# Fitting a minibinder to an IS110-like transposase domain

The surface this binder covers is a largely hydrophobic helical patch, with charged side chains along its edge and arginine-rich loops beside it. It belongs to a transposase IS110-like N-terminal domain-containing protein from Mycobacteriales. The binder is a helical miniprotein of 94 residues.

Target sequence: MAWTLGIDVAVRAEHQATLARDGATVWRGRKFWTRPADLERLWADLDLPDPAELTVVVEPTRNAWIVLAEWFRRHGARVAMVPQIR

Starting binder: SEYEERLLAEAKAAAQEFKDEYATYKATGNEYYLIYAAFAGYDAVDYLVELGPDFREHIENMISLLKEFLPDALEGLKGFVRQQIERLENVLAQ

Structure prediction before any mutation:
Amino acid sequence: MAWTLGIDVAVRAEHQATLARDGATVWRGRKFWTRPADLERLWADLDLPDPAELTVVVEPTRNAWIVLAEWFRRHGARVAMVPQIR
Amino acid sequence: SEYEERLLAEAKAAAQEFKDEYATYKATGNEYYLIYAAFAGYDAVDYLVELGPDFREHIENMISLLKEFLPDALEGLKGFVRQQIERLENVLAQ
């Protein structure tokens, strides 16, 4: 079972997340800030049976994705970047 | 201007969040707070970079805060923190 959390990293606005399971959208449009309470709540709402089955996918916009990547990796998830179109 | 006043208020709030998260790390040893501090530090830097060199005192203060933080930053984030310091130093060099 494969979970994907797609994060649209924003500047001076809430980030937006979409959760998919085996390629099918579970929910979308989840907004959150890069703050302890927001991230902890998002993590709880994922309600994952196994964090190792989660891949977090970020677009490399701004440097903020680096800090988000570290947060999710320390929670047991894998992090992947979507390649930028040249 | 009113725009600059709003940005400065956001920068100050982010800098205060940075200090609070880092202090929580120092009090508890919980390394997640080093990650949270790095988040807040990035926000503060991003606001200050947009404000520009007319806000020199605030920029210099944030550089000092980040330099104090850097030795404690997670190894995987030290490069990120150095980059934020460099962003601010580049503003001052204008």

Binder helix 2 supplies most of the starting interface. Its Tyr32, Ile35, Tyr36 and Phe39 gather around the target's Trp71, while Asp46 and Glu50 pair with target arginines. Helix 4 lays Phe80 against the target's Ile66 and Val67, and helix 1 reaches the target's Pro36.

All structures here, and all verdicts on whether binding rises, falls or holds, come from computation rather than measurement. Each variant is made from the running best and compared with it.

## 1. G76A

G76A, in helix 4, is predicted to boost binding greatly. Glycine has no steady contact with the target, and alanine only grazes the target's Ile66 and Glu70. The benefit probably arises within the binder, since alanine favors a helix much more than flexible glycine does. This variant becomes the running best.

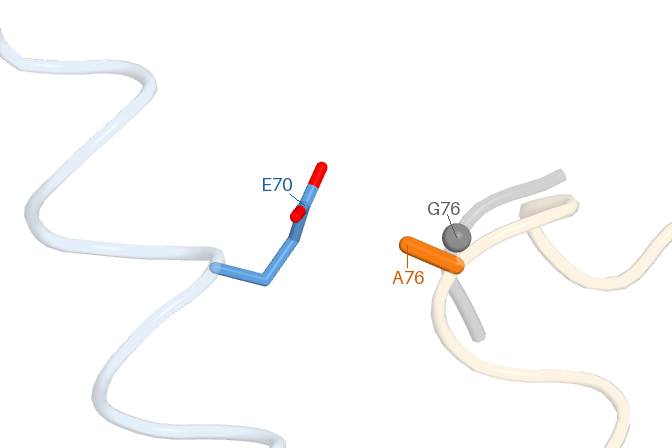
G76A near the target's Glu70, with the old side chain in gray, the new one in orange and the target in blue. The close-ups each come from a single predicted structure, whose polar contacts are dashed; the discussion ignores those that don't recur across predictions.

## 2. Y36F, L77F and F80L

With Y36F, L77F and F80L, computed binding goes down sharply. In the running best, Tyr36 hydrogen-bonds to the target's Trp71, while Leu77 and Phe80 cover its Ile66 and Val67. The variant has no reliable bound pose. Losing the tyrosine hydroxyl or reshaping the helix 4 face could each be responsible.

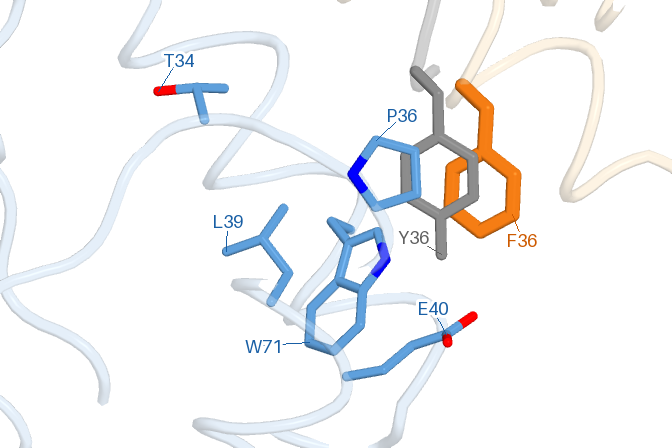
Y36F beside the target's Pro36, Leu39 and Trp71.

## 3. A38G and F80Y

Together, A38G and F80Y bring a large predicted loss. Ala38 rests against the target's Val67, which glycine hardly reaches. Tyr80 keeps phenylalanine's contacts with the target's Asn63, Ile66 and Val67. Glycine may loosen helix 2, or the added hydroxyl may sit poorly on a mostly nonpolar patch.

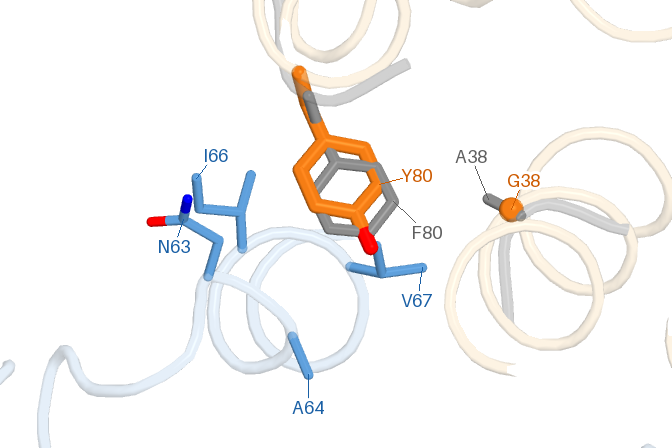
F80Y and A38G near the target's Asn63, Ala64, Ile66 and Val67.

## 4. I35L, Y36S and Q83K

Combining I35L, Y36S and Q83K makes predicted binding far weaker. Before the change, Ile35 and Tyr36 both press on the target's Trp71, and Gln83 hydrogen-bonds to its Asn63. Serine is much too short to fill a tyrosine's place, but with no dependable model of the complex, blame cannot be assigned.

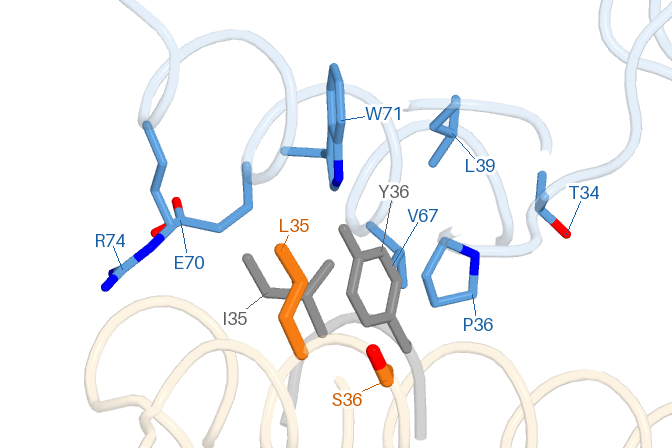
I35L and Y36S among the target's Pro36, Glu70 and Trp71.

## 5. Y36L, F39Y and L74Y

Y36L, F39Y and L74Y are expected to hurt badly. Leucine cannot make Tyr36's hydrogen bond to the target's Trp71. Phe39 gains a hydroxyl where it had met the target's Leu39, Val67 and Leu68, and loop residue Leu74 grows bulkier beside the target's Glu70 and Arg74. Where the new side chains settle is uncertain.

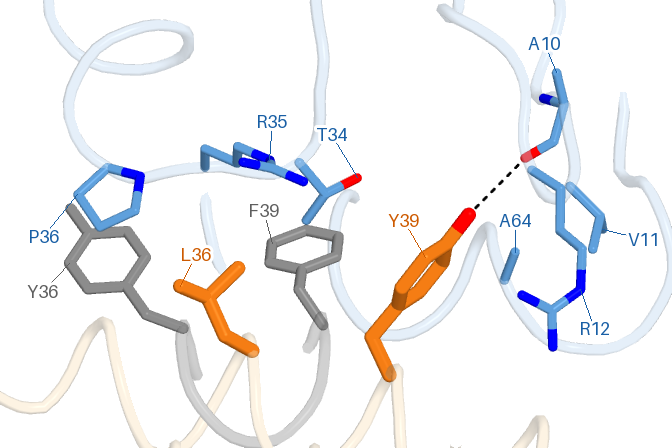
F39Y and Y36L with the target's Val11, Thr34, Arg35 and Pro36.

## 6. F39V and F80Y

Pairing F39V with F80Y is predicted to diminish binding severely. Both original phenylalanines touch the target's Val67, from different binder helices, and the variant cannot be placed with confidence. F80Y has now appeared in two large losses, which casts suspicion on it without isolating it.

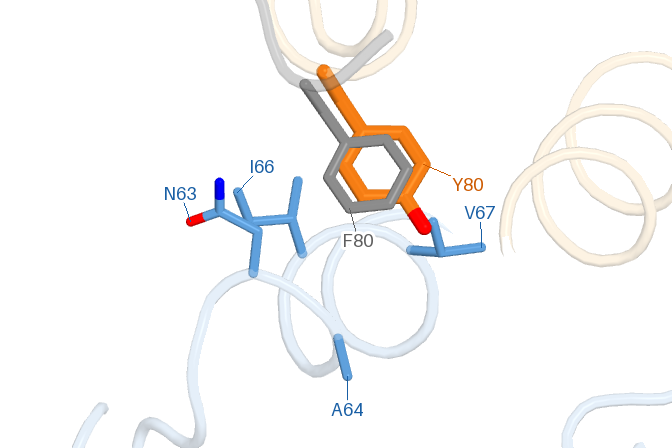
F80Y beside the target's Asn63, Ile66 and Val67.

## 7. I35M

I35M alone sends computed binding far down. Methionine retains isoleucine's contacts with the target's Glu70 and Trp71 and adds its Arg74. Elsewhere, binder Leu74 leaves Glu70, while Asp46 gains a salt bridge to the target's Arg62. These shifts do not explain so large a drop, though methionine's flexibility may carry a cost.

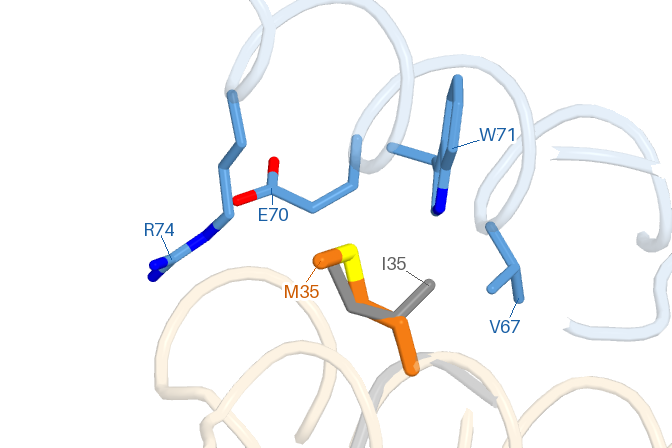
I35M amid the target's Val67, Glu70, Trp71 and Arg74.

## 8. I35W, Y36M and Y47Q

For I35W, Y36M and Y47Q, predicted binding is much weaker. The original side chains at 35 and 36 flank the target's Trp71, and Tyr47 lies against its Arg12. No convincing pose emerges for the variant. Crowding by tryptophan and the removal of the tyrosine rings are both plausible causes.

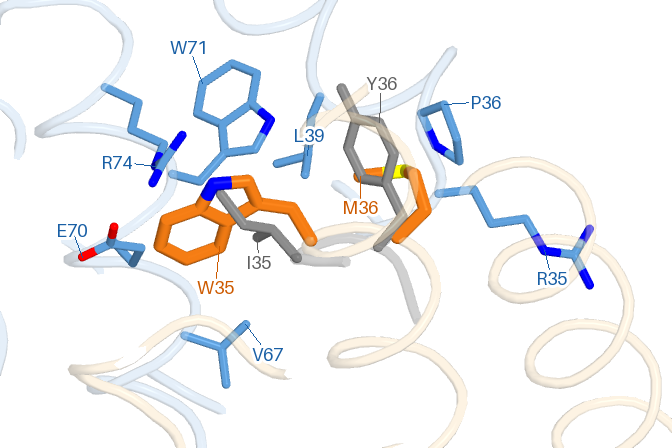
I35W and Y36M, overlaid on the earlier design's pose, near the target's Pro36, Glu70 and Trp71.

## 9. E50D

E50D, in helix 2, gives a predicted loss. Glu50 only brushes the target's Arg12, whereas aspartate forms a salt bridge with it. Other contacts appear too, but Ala38 and Leu77 slip off the target's Val67, and Phe39 off its Leu39. The closer charge pairing may come at the expense of hydrophobic packing.

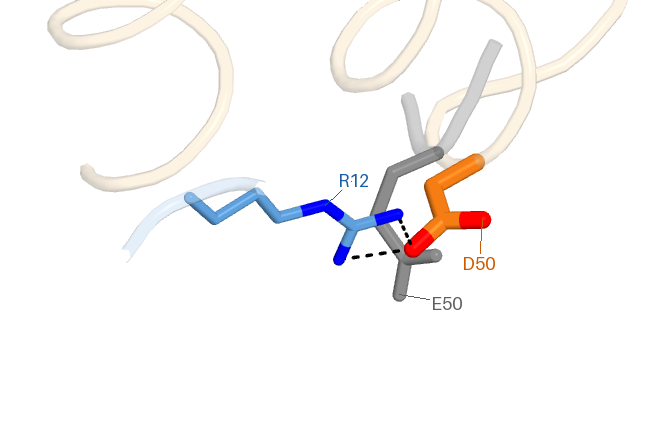
E50D next to the target's Arg12.

## 10. E21Y and F39N

With E21Y and F39N, computed binding goes up sharply. On helix 1, Tyr21 meets the target's Pro36 as glutamate did, and aromatic rings generally suit proline well. Asn39 gives up phenylalanine's contacts with the target's Leu39 and Leu68, but stays against its Thr34 and Val67 and hydrogen-bonds to the Thr34 backbone.

Binder Glu17 also gains a salt bridge to the target's Arg35, and Ile35 reaches Val67. Either replacement could drive the gain, and both pass into the new running best.

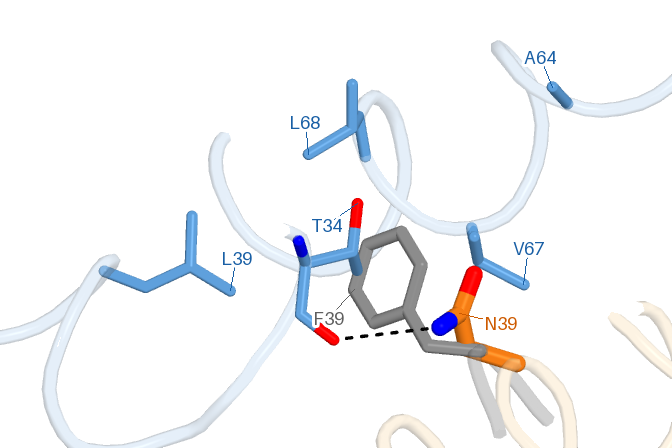
F39N among the target's Thr34, Leu39, Val67 and Leu68.

## 11. E17Y

E17Y leaves predicted binding about the same. The salt bridge from helix 1 to the target's Arg35 gives way to a glancing tyrosine contact, suggesting that this charge pair contributes little. The running best keeps Glu17.

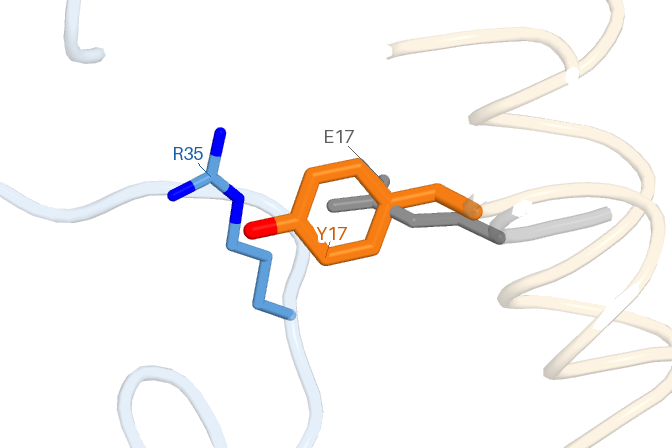
E17Y beside the target's Arg35.

## 12. Y36A

Y36A is expected to hurt greatly. Alanine still touches the target's Pro36, but loses both the packing and the hydrogen bond with its Trp71. Binder Ile35 and Leu77 also come away from the target's Val67. This single replacement suggests that Tyr36 helps seat the wider interface.

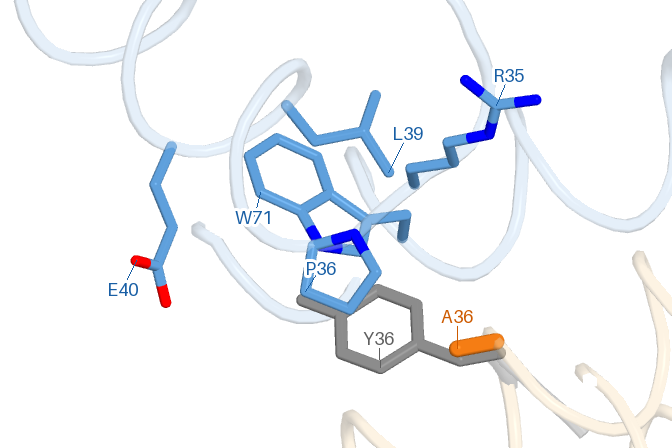
Y36A near the target's Pro36, Leu39 and Trp71.

## 13. I35V, L74Y and F80H

I35V, L74Y and F80H produce a heavy predicted loss. The original residues line the target helix from Asn63 to Arg74, and the variant's placement is uncertain. Smaller valine and more polar histidine may cover that stretch less well, though the tyrosine could also interfere.

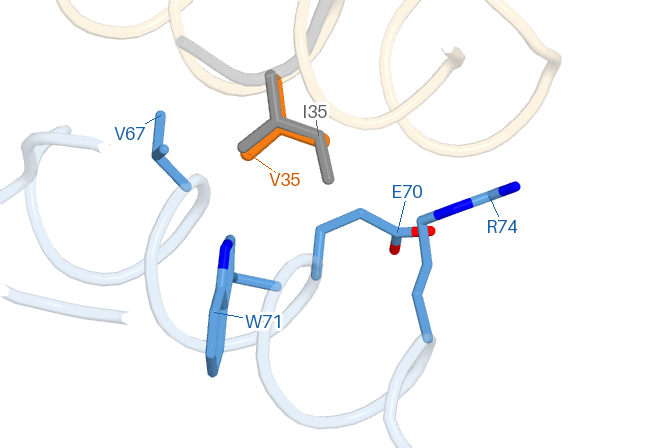
I35V facing the target's Val67, Glu70 and Trp71.

## 14. E17R, A38S and D43V

After E17R, A38S and D43V, predicted binding is stronger. Arg17 lies against the target's Arg35 despite their like charges, and Ser38, like alanine, just skims its Val67. Asp43 had no stable contact, whereas valine lightly touches the target's Val11.

Binder Asp46 now also meets Val11 and Tyr36 reaches Arg35, although Asn39 loses its backbone hydrogen bond. A less polar neighbor for Val11 may help, but no replacement is isolated. All three join the running best.

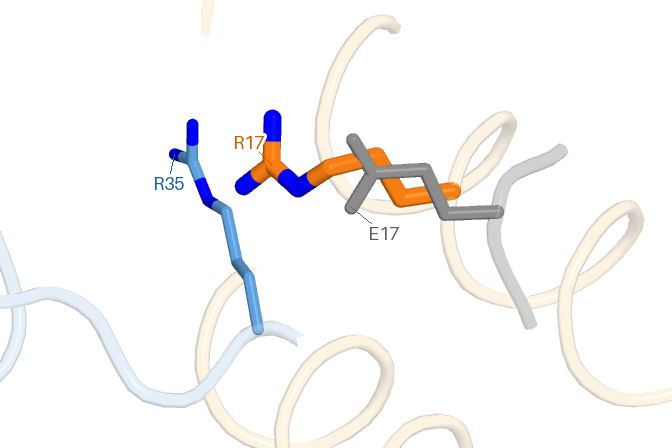
E17R alongside the target's Arg35.

## 15. R17Q and L77E

R17Q with L77E is predicted to diminish binding. Gln17 scarcely reaches the target's Arg35, and Glu77 only skirts the target's Ile66, Val67 and Glu70, where leucine fitted closely. Placing a negative charge by hydrophobic residues and another glutamate seems the likelier problem.

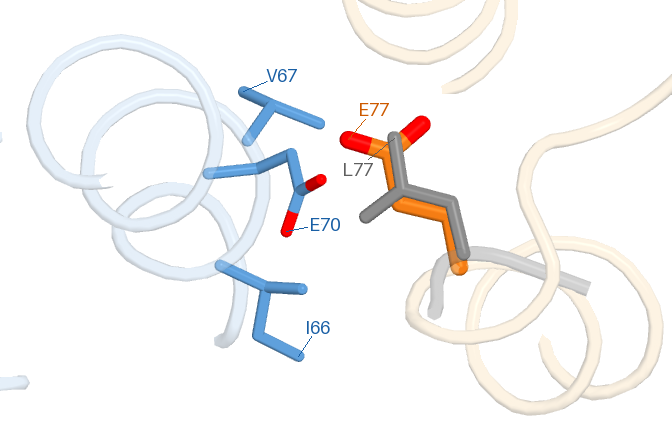
L77E near the target's Ile66, Val67 and Glu70.

## 16. I35F

With I35F, computed binding goes down. The ring keeps isoleucine's target partners, Val67, Glu70 and Trp71, and extends to Arg74. However, binder Tyr32 loses its hydrogen bond to that arginine's backbone, and Leu74 loses its packing there. As with methionine, a longer side chain appears to displace its neighbors.

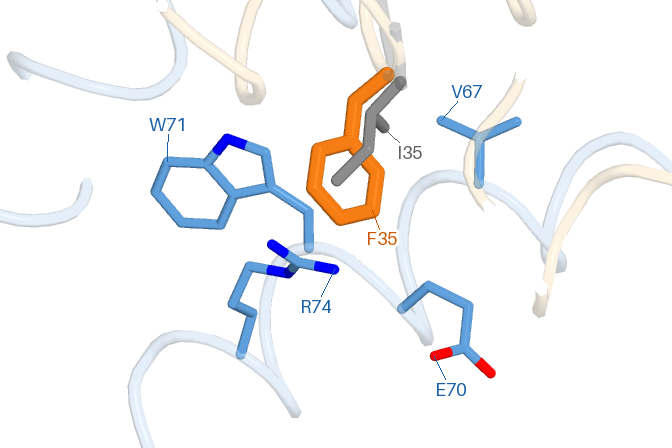
I35F among the target's Val67, Glu70, Trp71 and Arg74.

## 17. Y33T and Y47R

Y33T and Y47R, both in helix 2, make predicted binding far weaker. Threonine loses Tyr33's contact with the target's Pro36. Arg47 still lies against the target's Arg12, but puts a positive charge where a neutral ring had been. Lost packing and repulsion may both contribute.

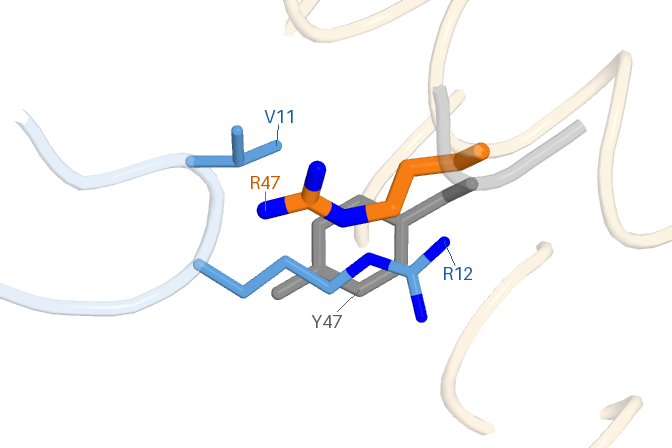
Y47R beside the target's Val11 and Arg12.

## 18. E50Y and L77V

E50Y plus L77V is expected to hurt. Tyr50 trades a salt bridge with the target's Arg12 for a faint contact. Val77 still meets the target's Glu70 but falls short of its Ile66 and Val67. Either lost interaction could account for the result.

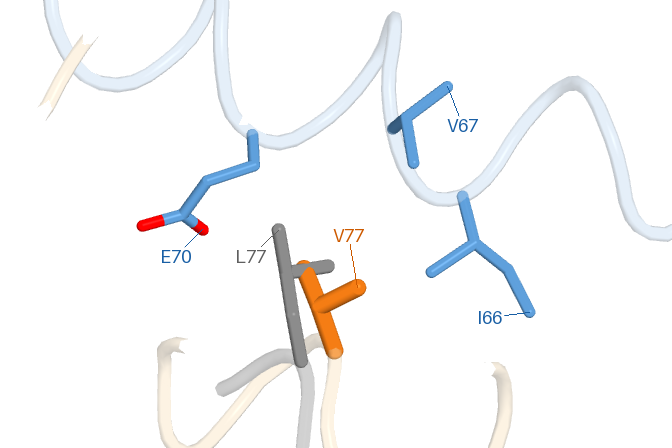
L77V opposite the target's Ile66, Val67 and Glu70.

## 19. S38Q and A76R

With S38Q and A76R, computed binding is essentially unchanged. Marginal contacts become closer ones: Gln38 rests on the target's Val67, and Arg76 forms a salt bridge with its Glu70. Yet Arg76 also nears the target's Arg73, and binder Leu77 and Phe80 lose hydrophobic contacts, so the effects may cancel. Neither replacement is kept.

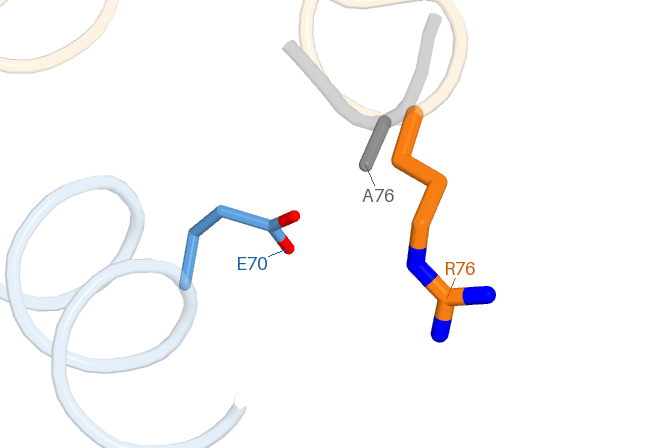
A76R next to the target's Glu70.

## The best design

Variant 14 is the best overall, with far stronger predicted binding than the start and a confidently modelled interface. It carries E17R, E21Y, A38S, F39N, D43V and G76A.

Final binder: SEYEERLLAEAKAAAQRFKDYYATYKATGNEYYLIYASNAGYVAVDYLVELGPDFREHIENMISLLKEFLPDALEALKGFVRQQIERLENVLAQ

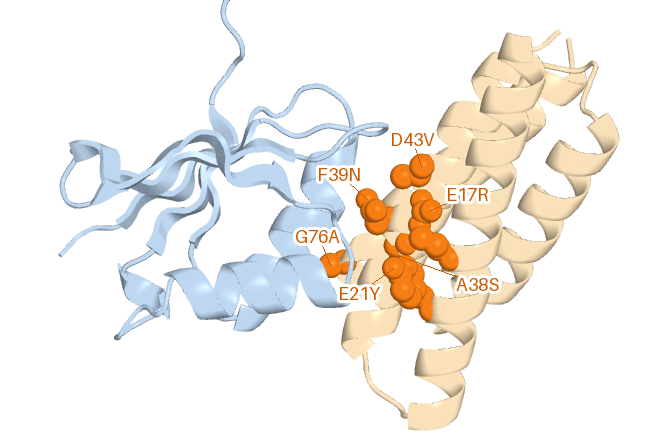
The final complex, with the target in pale blue, the binder in pale orange and side chains that differ from the start as orange spheres.

## What this target wants from a binder

The predictions favor a close fit around the target's Trp71 and Val67. The firmest evidence is for binder Tyr36, which offers a ring and a hydrogen bond, and compact Ile35, which outperforms both methionine and phenylalanine. Hydrophobic Leu77 and Phe80 appear to suit the target's Ile66 and Val67, although they are only changed in combinations. Position 76 seems to need a helix-friendly residue more than a contact.

Toward the loops, the favored design sets Tyr21 and Tyr33 against the target's Pro36, Asn39 by its Thr34 and Val43 near its Val11, with support again coming from combined replacements. The target's Arg12 is met by acidic Asp46 and Glu50 and aromatic Tyr47, while its Arg35 does not appear to need an opposite charge.

The predictions argue against glycine within these helices, shrinking Tyr36 and lengthening Ile35, and more tentatively against an acid at 77, a base at 47 or a more polar ring at 80. An added salt bridge is not expected to help if it costs hydrophobic packing around the target's Val67.